Student: The target is a TipAS antibiotic-recognition domain-containing protein from Calidithermus.

Target sequence: MKPLDELFREAGEAHHRAFAHAGGDDPQWPRWYAEYLHPRLQAYARRPLGREELAEWLARMGREVQGPGWPAQYARRFSEEYGRE

Starting nanobody: QVQLQESGGGLVQPGGSLRLSCIASGRISSTFIVGWFRQVPGKERTFVSGILIGDDSTYYVNSVKGRFTISRDRAKNTVYLQMNSLKPEDTAVYYCAAKDSPQRAGYWGQGTQVTVSS

Structure prediction before any mutation:
């Protein structure tokens, strides 16, 4: 099972591929990330997560997390809120 | 913060070549995409080419494939656009752009004019 921060990094890279034509811009990015991550995050969570809950959490992360290293910060916060441990 | 400075634009005849440079000040981390857009007066900026910093994957609009090559120099924190076989329809202001993720605003240079005419 890959490190959770690598999974968030992968979501970012996948989004860049899909939105390169727009310079990475996507006003609906929390839903796009949630669709990518929803099937991939379940093994890391202590309970099943819905796509809408995940999208809302991602939107909050976008507002709250600043600076370089955002995949690791998202991973830490996801583990705190949803992690098995 | 990231600041971008383009250079290398100019006037060139059809069939000629130019190399654009985009020097970044500040940290470009592996989660960034960096690339080039171009704009003709009265129209929106349109995508030309991009490079994913994490794995150096490159992307091009169809009209420039085989003629333009994007690359970077990690040591100089610089992204290049080599433009060969230039055509009059390539005439535009070329902008360098960089973006970490969709949750953050992108960064833009001030643009460099490329003019292809006889």
């Amino acid at each position: 099972m890959k490190p959770l921060d690598e999974l968030f990094r992968e979501a970012g890279e996948a989004h860049h591929r899909a939105f390169a034509h727009a310079g990475g811009d996507d006003p609906q990015w929390p839903r796009w990330y949630a669709e990518y991550l929803h099937p991939r995050l379940q093994a890391y969570a202590r309970r099943p997560l819905g796509r809408e809950e995940l999208a809302e959490w991602l939107a909050r992360m976008g507002r709250e997390v600043q600076g370089p290293g955002w995949p690791a910060q998202y991973a830490r916060r996801f583990s705190e809120e949803y992690g098995r441990e | 913060q990231v600041q971008l400075q383009e250079s290398g634009g100019g006037l060139v005849q059809p069939g000629g070549s130019l190399r654009l440079s985009c020097i970044a000040s500040g940290r470009i981390s592996s989660t960034f995409i960096v690339g080039w857009f171009r704009q003709v007066p009265g129209k929106e900026r349109t995508f030309v080419s991009g490079i994913l910093i994490g794995d150096d994957s490159t992307y091009y609009v169809n009209s420039v494939k085989g003629r333009f090559t994007i690359s970077r120099d990690r040591a100089k924190n610089t992204v290049y656009l080599q433009m060969n076989s230039l055509k009059p329809e390539d005439t535009a202001v070329y902008y360098c752009a960089a973006k970490d993720s969709p949750q953050r605003a992108g960064y833009w240079g001030q643009g460099t004019q490329v003019t292809v005419s006889s």

Tutor: All structures and binding effects here are computed, not measured.

Student: Numbering each chain sequentially, what does K99F/S101R do in the nanobody?

Tutor: Predicted affinity falls sharply. In the starting CDR3 loop, K99 rests against target G24 and S101 against target W70. The mutant has no reliable pose; bulkier side chains may not fit, but neither substitution can be singled out.

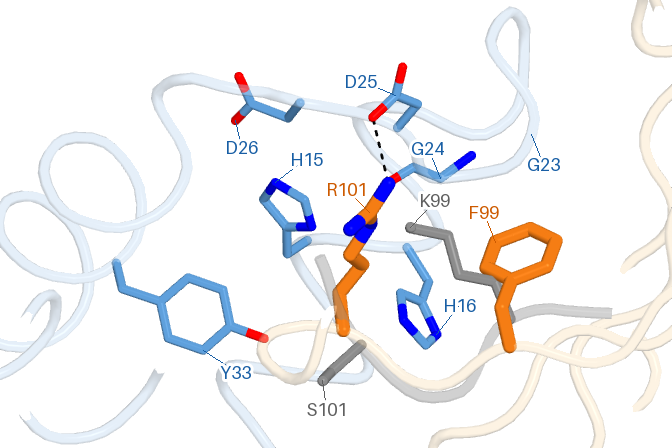
K99F/S101R near target H16, G24 and Y33, with old side chains gray, new ones orange and target residues blue. Throughout, dashed lines are the polar contacts of just the one model drawn; some don't hold up in repeat predictions, and the text doesn't count them.

Student: What about P102N?

Tutor: It is predicted to strengthen binding. Proline lies against target H15, W29 and Y33. Asparagine keeps the latter two contacts and hydrogen-bonds to target W70, Y74 and, through its backbone, Y33. This aromatic patch apparently welcomes a partner for its polar groups. The mutant becomes the parent sequence.

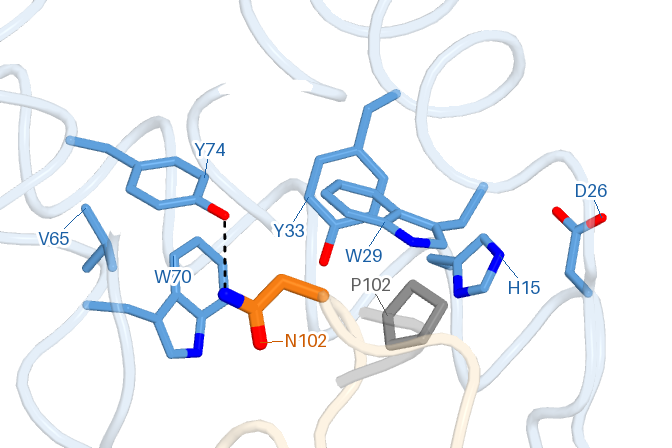
P102N among target W29, Y33, W70 and Y74.

Student: How does S101Q/R104G fare?

Tutor: It brings a large predicted loss, with no dependable pose. In the parent sequence, S101 now hydrogen-bonds to target G12, H15, H16 and Y33, while R104 touches target P27. Glutamine may be too long for that network, or glycine may loosen the loop.

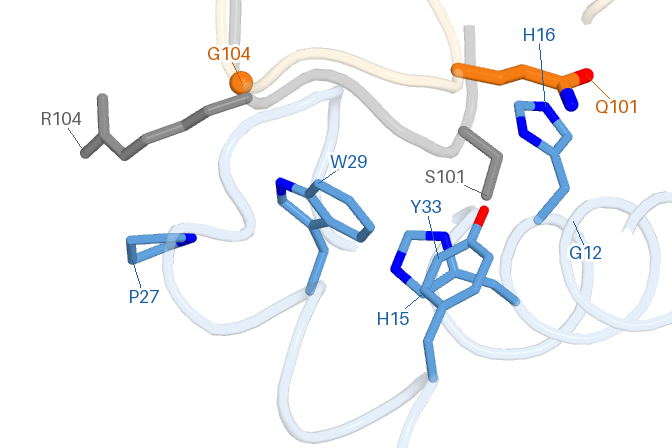
S101Q/R104G near target G12, H15, H16, P27 and Y33.

Student: And F32Y/R104K?

Tutor: The predicted effect is strongly negative. Either ring at binder position 32 only grazes target H16. Lysine loses arginine's contact with target P27 and finds no stable replacement, while binder S101 loses its bond to target H15, suggesting a disturbed CDR3.

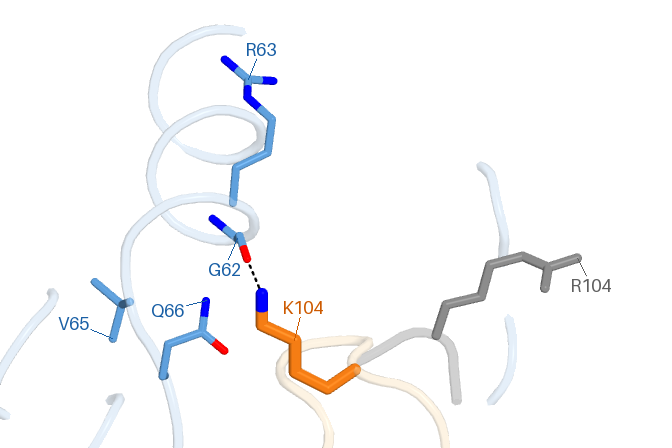
R104K near target G62, R63 and Q66, with the old binder overlaid on the new pose.

Student: What happens with D55S/D100R?

Tutor: Predicted affinity drops steeply, and no pose is trustworthy. Binder D55 only brushes target R17, but D100 hydrogen-bonds to target W70. Replacing that acceptor with a long, positive side chain is a plausible cause, though not an isolated one.

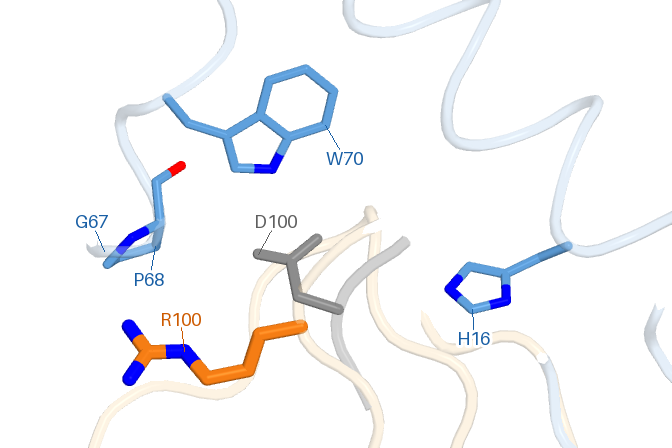
D100R near target H16, P68 and W70, with the mutant overlaid on the earlier pose.

Student: What does Y59F/K99P do?

Tutor: It is predicted to weaken binding greatly, leaving the pose uncertain. Binder Y59 contacts target A20 and H21, while K99 bonds to the backbone of target G24 and, through its own backbone, to target H16. Proline lacks both lysine's amine and a backbone NH, which may matter more than the missing tyrosine hydroxyl.

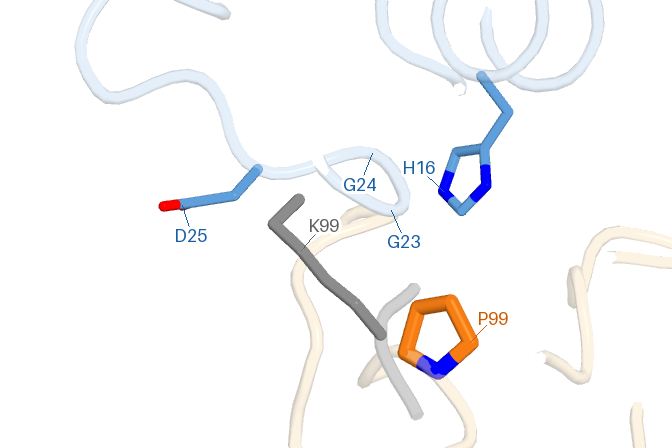
K99P beside target H16, G24 and D25.

Student: And R27W/Y59L?

Tutor: There is a large predicted loss. Binder R27 leans on target P68, and Y59 on target A20 and H21. Both substitutions reshape these contacts, but without a credible mutant pose the cause stays open.

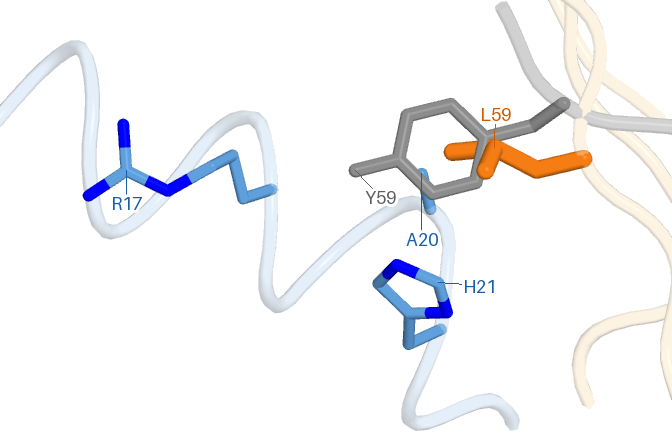
Y59L beside target R17, A20 and H21.

Student: What comes of S29T/A105D?

Tutor: Predicted affinity rises, and both substitutions enter the parent sequence. Binder A105 has no stable partner, whereas aspartate meets target Q66 and hydrogen-bonds to the G67 backbone. In CDR1, threonine touches target P68 less than serine does. Binder K99 gains a salt bridge to target D25, though some contacts elsewhere disappear. Aspartate looks the likelier contributor, but is not tested alone.

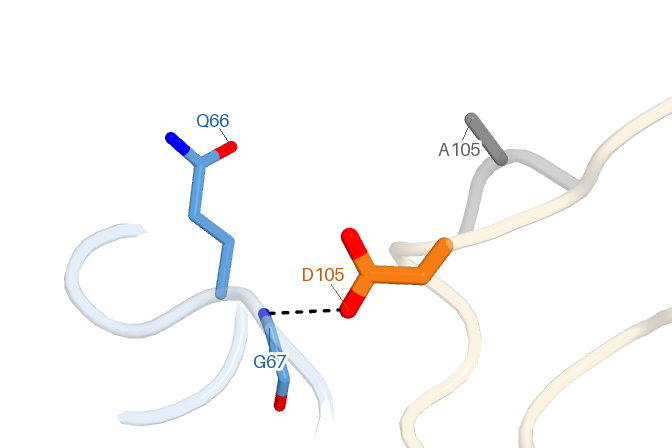
A105D beside target Q66 and G67, with the old binder overlaid on the new pose.

Student: How about I33L/R104P?

Tutor: This gives a predicted gain and becomes the parent sequence. Leucine keeps isoleucine's contacts with target H16, A20 and G23. Binder R104, by now hydrogen-bonded to target G62, R63 and Q66, gives way to a proline lying against target W29. Nonpolar packing or a stiffer loop could help, as could the new contacts of binder F37 with target G23 and binder L52 with target A20.

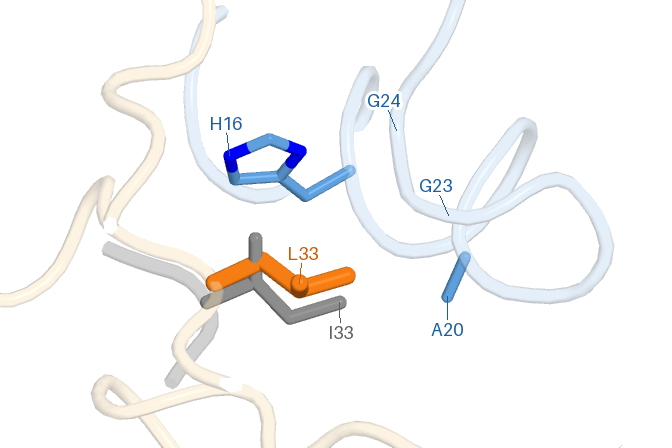
I33L beside target H16, A20 and G23.

Student: What does D100A do?

Tutor: Predicted affinity falls a long way. Aspartate packs against target W70 and hydrogen-bonds to it; alanine hardly reaches it. Binder T31 gains a bond to that tryptophan, but apparently cannot replace the carboxylate.

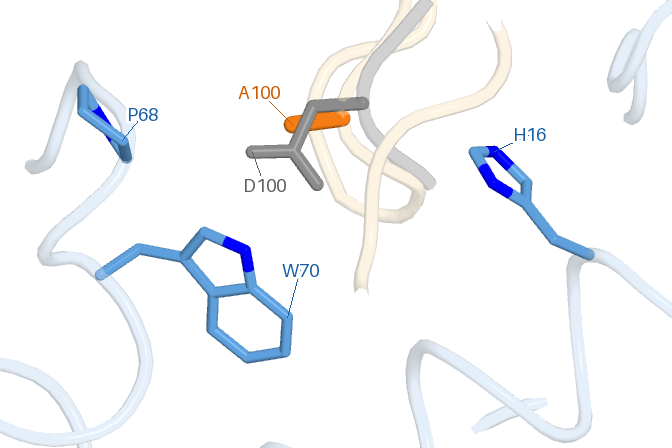
D100A near target H16, P68 and W70.

Student: And L33Y?

Tutor: The predicted effect is heavily negative. Tyrosine still touches target H16, A20 and G23, but trades the backbone bond with H16 for a bond to the A20 backbone. Binder T31 and S101 each lose an interaction with target G12, so the larger ring may displace its neighbours.

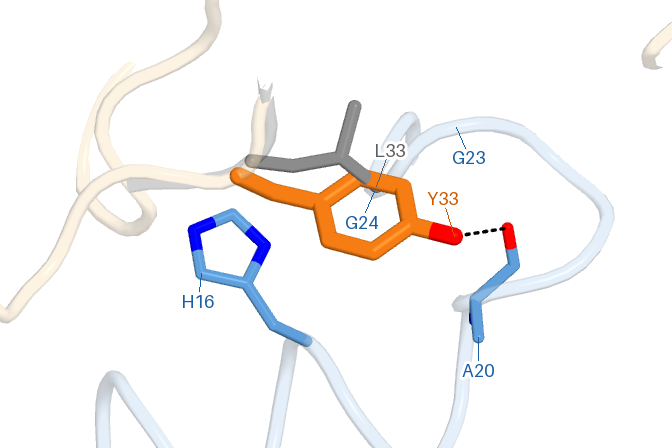
Binder L33Y beside target H16, A20 and G23.

Student: What happens with S101I/N102P?

Tutor: The pair is predicted to weaken binding severely. Isoleucine packs broadly, including against target H15, H16 and W29, but lacks serine's bonds to target G12, H15 and Y33. Proline stays among the aromatics without bonding to target W70 and Y74. Packing seems a poor replacement for these hydrogen bonds.

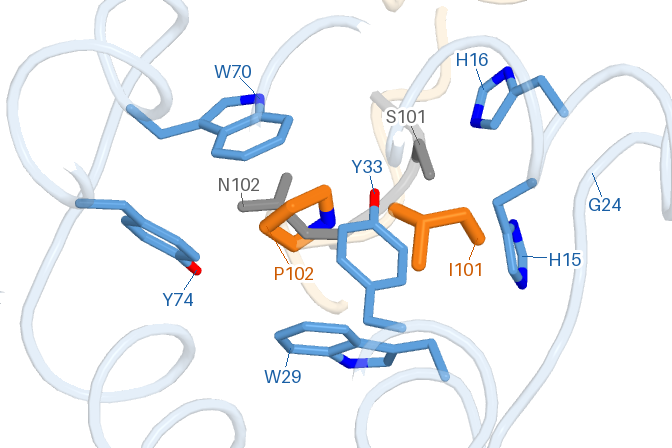
S101I/N102P among target H15, H16, W29, Y33, W70 and Y74.

Student: What about S101N?

Tutor: The predicted loss is large. Asparagine keeps the backbone bond to target H16 but, although polar, reproduces none of serine's bonds to target G12, H15 and Y33. The site probably needs the short reach of a small hydroxyl side chain.

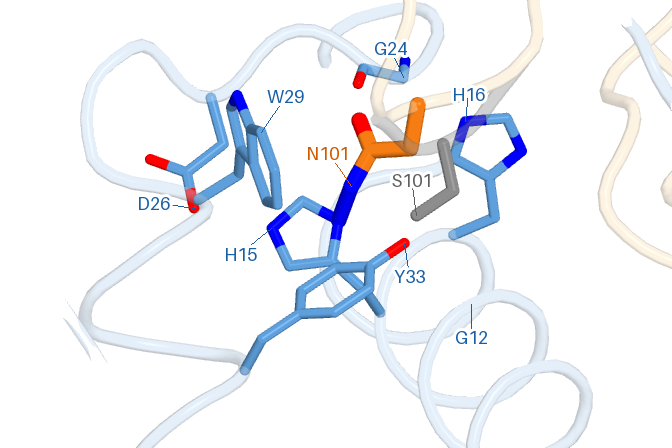
S101N among target G12, H15, H16 and Y33.

Student: How does F32N/D100E fare?

Tutor: Predicted affinity falls markedly. Binder position 32 stays peripheral. Glutamate retains the hydrogen bond to target W70 but not the packing, and binder S101 loses hold of target G12. The longer acid may shift CDR3, or losing phenylalanine may unsettle CDR1.

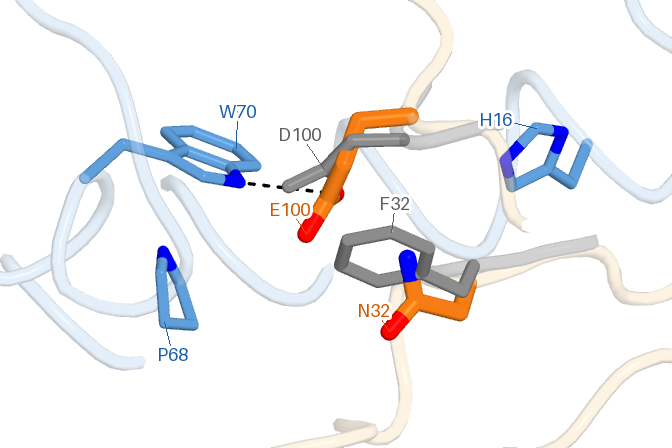
F32N/D100E near target H16, P68 and W70.

Student: And D55W/P104I?

Tutor: Its predicted effect is strongly negative. The nanobody adopts a different pose: where aspartate skims target R17, tryptophan meets target R31, E35, R51, E52 and A55. Isoleucine loses proline's contact with target W29. An extensive new patch need not mean a better interface.

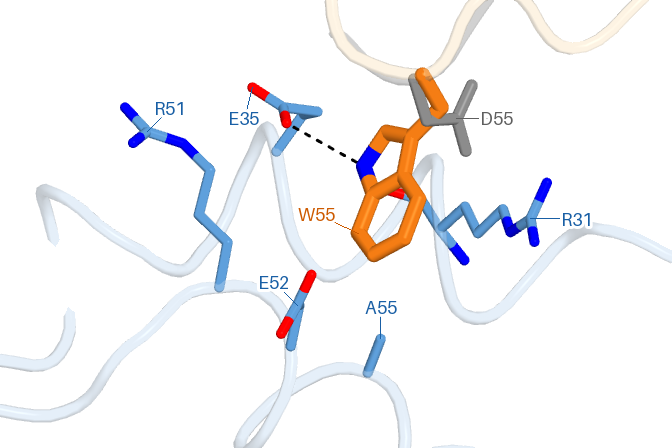
D55W near target R31, E35, R51 and E52, with the old binder overlaid on the new pose.

Student: What does L52V do?

Tutor: It causes a large predicted loss. This CDR2 leucine spans H16, R17 and A20 at the end of a target helix, while valine reaches only H16. The side chain seems too short, and a salt bridge gained between binder D55 and target R17 does not compensate.

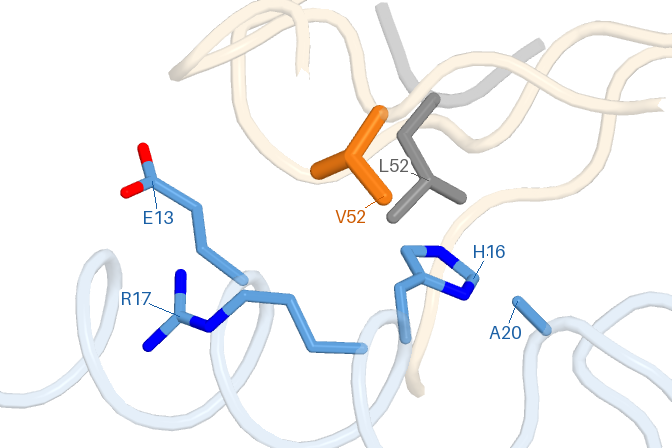
L52V beside target H16, R17 and A20.

Student: What about F32Y alone?

Tutor: Predicted affinity is essentially unchanged, so the parent sequence keeps phenylalanine. Both rings merely brush target H16 and P68, although binder N102 loses its bond to target W70. This hints that R104K drives the loss in F32Y/R104K, but the parent sequence differs.

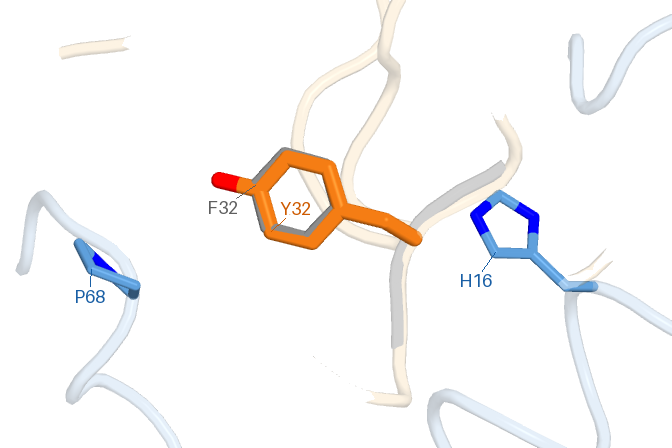
F32Y near target H16 and P68.

Student: And S30A/N102P?

Tutor: Predicted affinity falls. Alanine gives up serine's hydrogen bond to target E13. Proline still lies against target W29 and W70 but forfeits asparagine's bonds to W70 and Y74. Either loss could contribute.

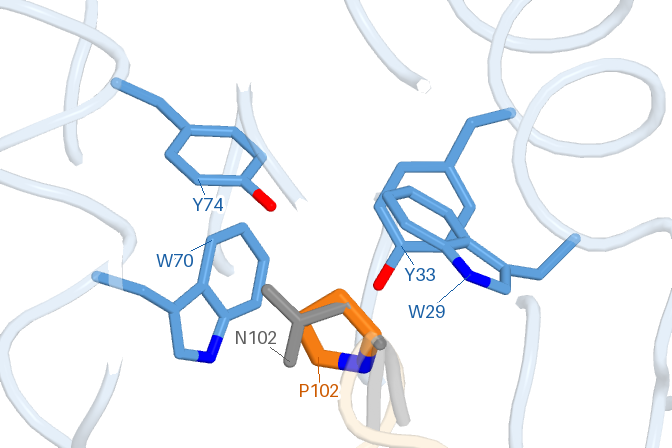
N102P among target W29, Y33, W70 and Y74.

Student: Which design is best overall?

Tutor: The one carrying S29T/I33L/P102N/R104P/A105D, with a large predicted gain over the start and a confidently modelled interface.

Its sequence: QVQLQESGGGLVQPGGSLRLSCIASGRITSTFLVGWFRQVPGKERTFVSGILIGDDSTYYVNSVKGRFTISRDRAKNTVYLQMNSLKPEDTAVYYCAAKDSNQPDGYWGQGTQVTVSS

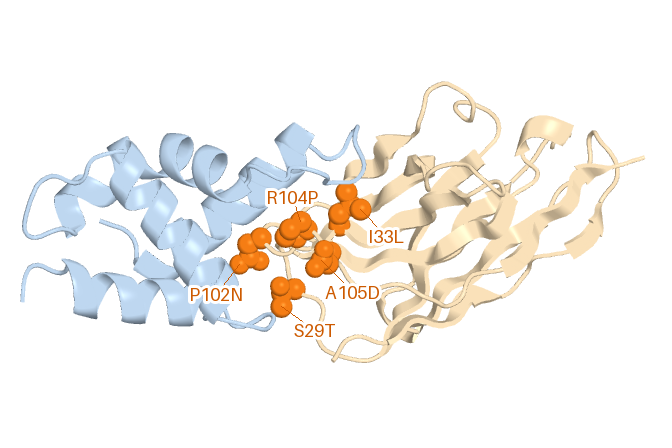
The whole final complex, with the target pale blue, the binder pale orange and side chains that differ from the start as orange spheres.

Student: What does this target want from a binder?

Tutor: The predictions favor short, polar side chains at the centre of CDR3: D100 bonding to target W70, S101 to target G12, H15 and Y33, and N102 to target W70 and Y74. Around them, binder K99 pairs with target D25 and binder S30 with target E13, though neither is tested alone.

They also favor leucines at binder positions 33 and 52, covering target H16 and A20, while framework F37, F47 and Y59 line the target loop from A20 to G23. Binder P104 against target W29 fits too, although it, L33, T29 and D105 arrive only in pairs.

The predictions argue against enlarging S101, removing the acid at 100, shortening L52 or putting tyrosine at binder position 33. Proline at 99 or 102 also looks unfavorable. Side-chain length and well-placed hydrogen bonds appear to count for more here than added bulk.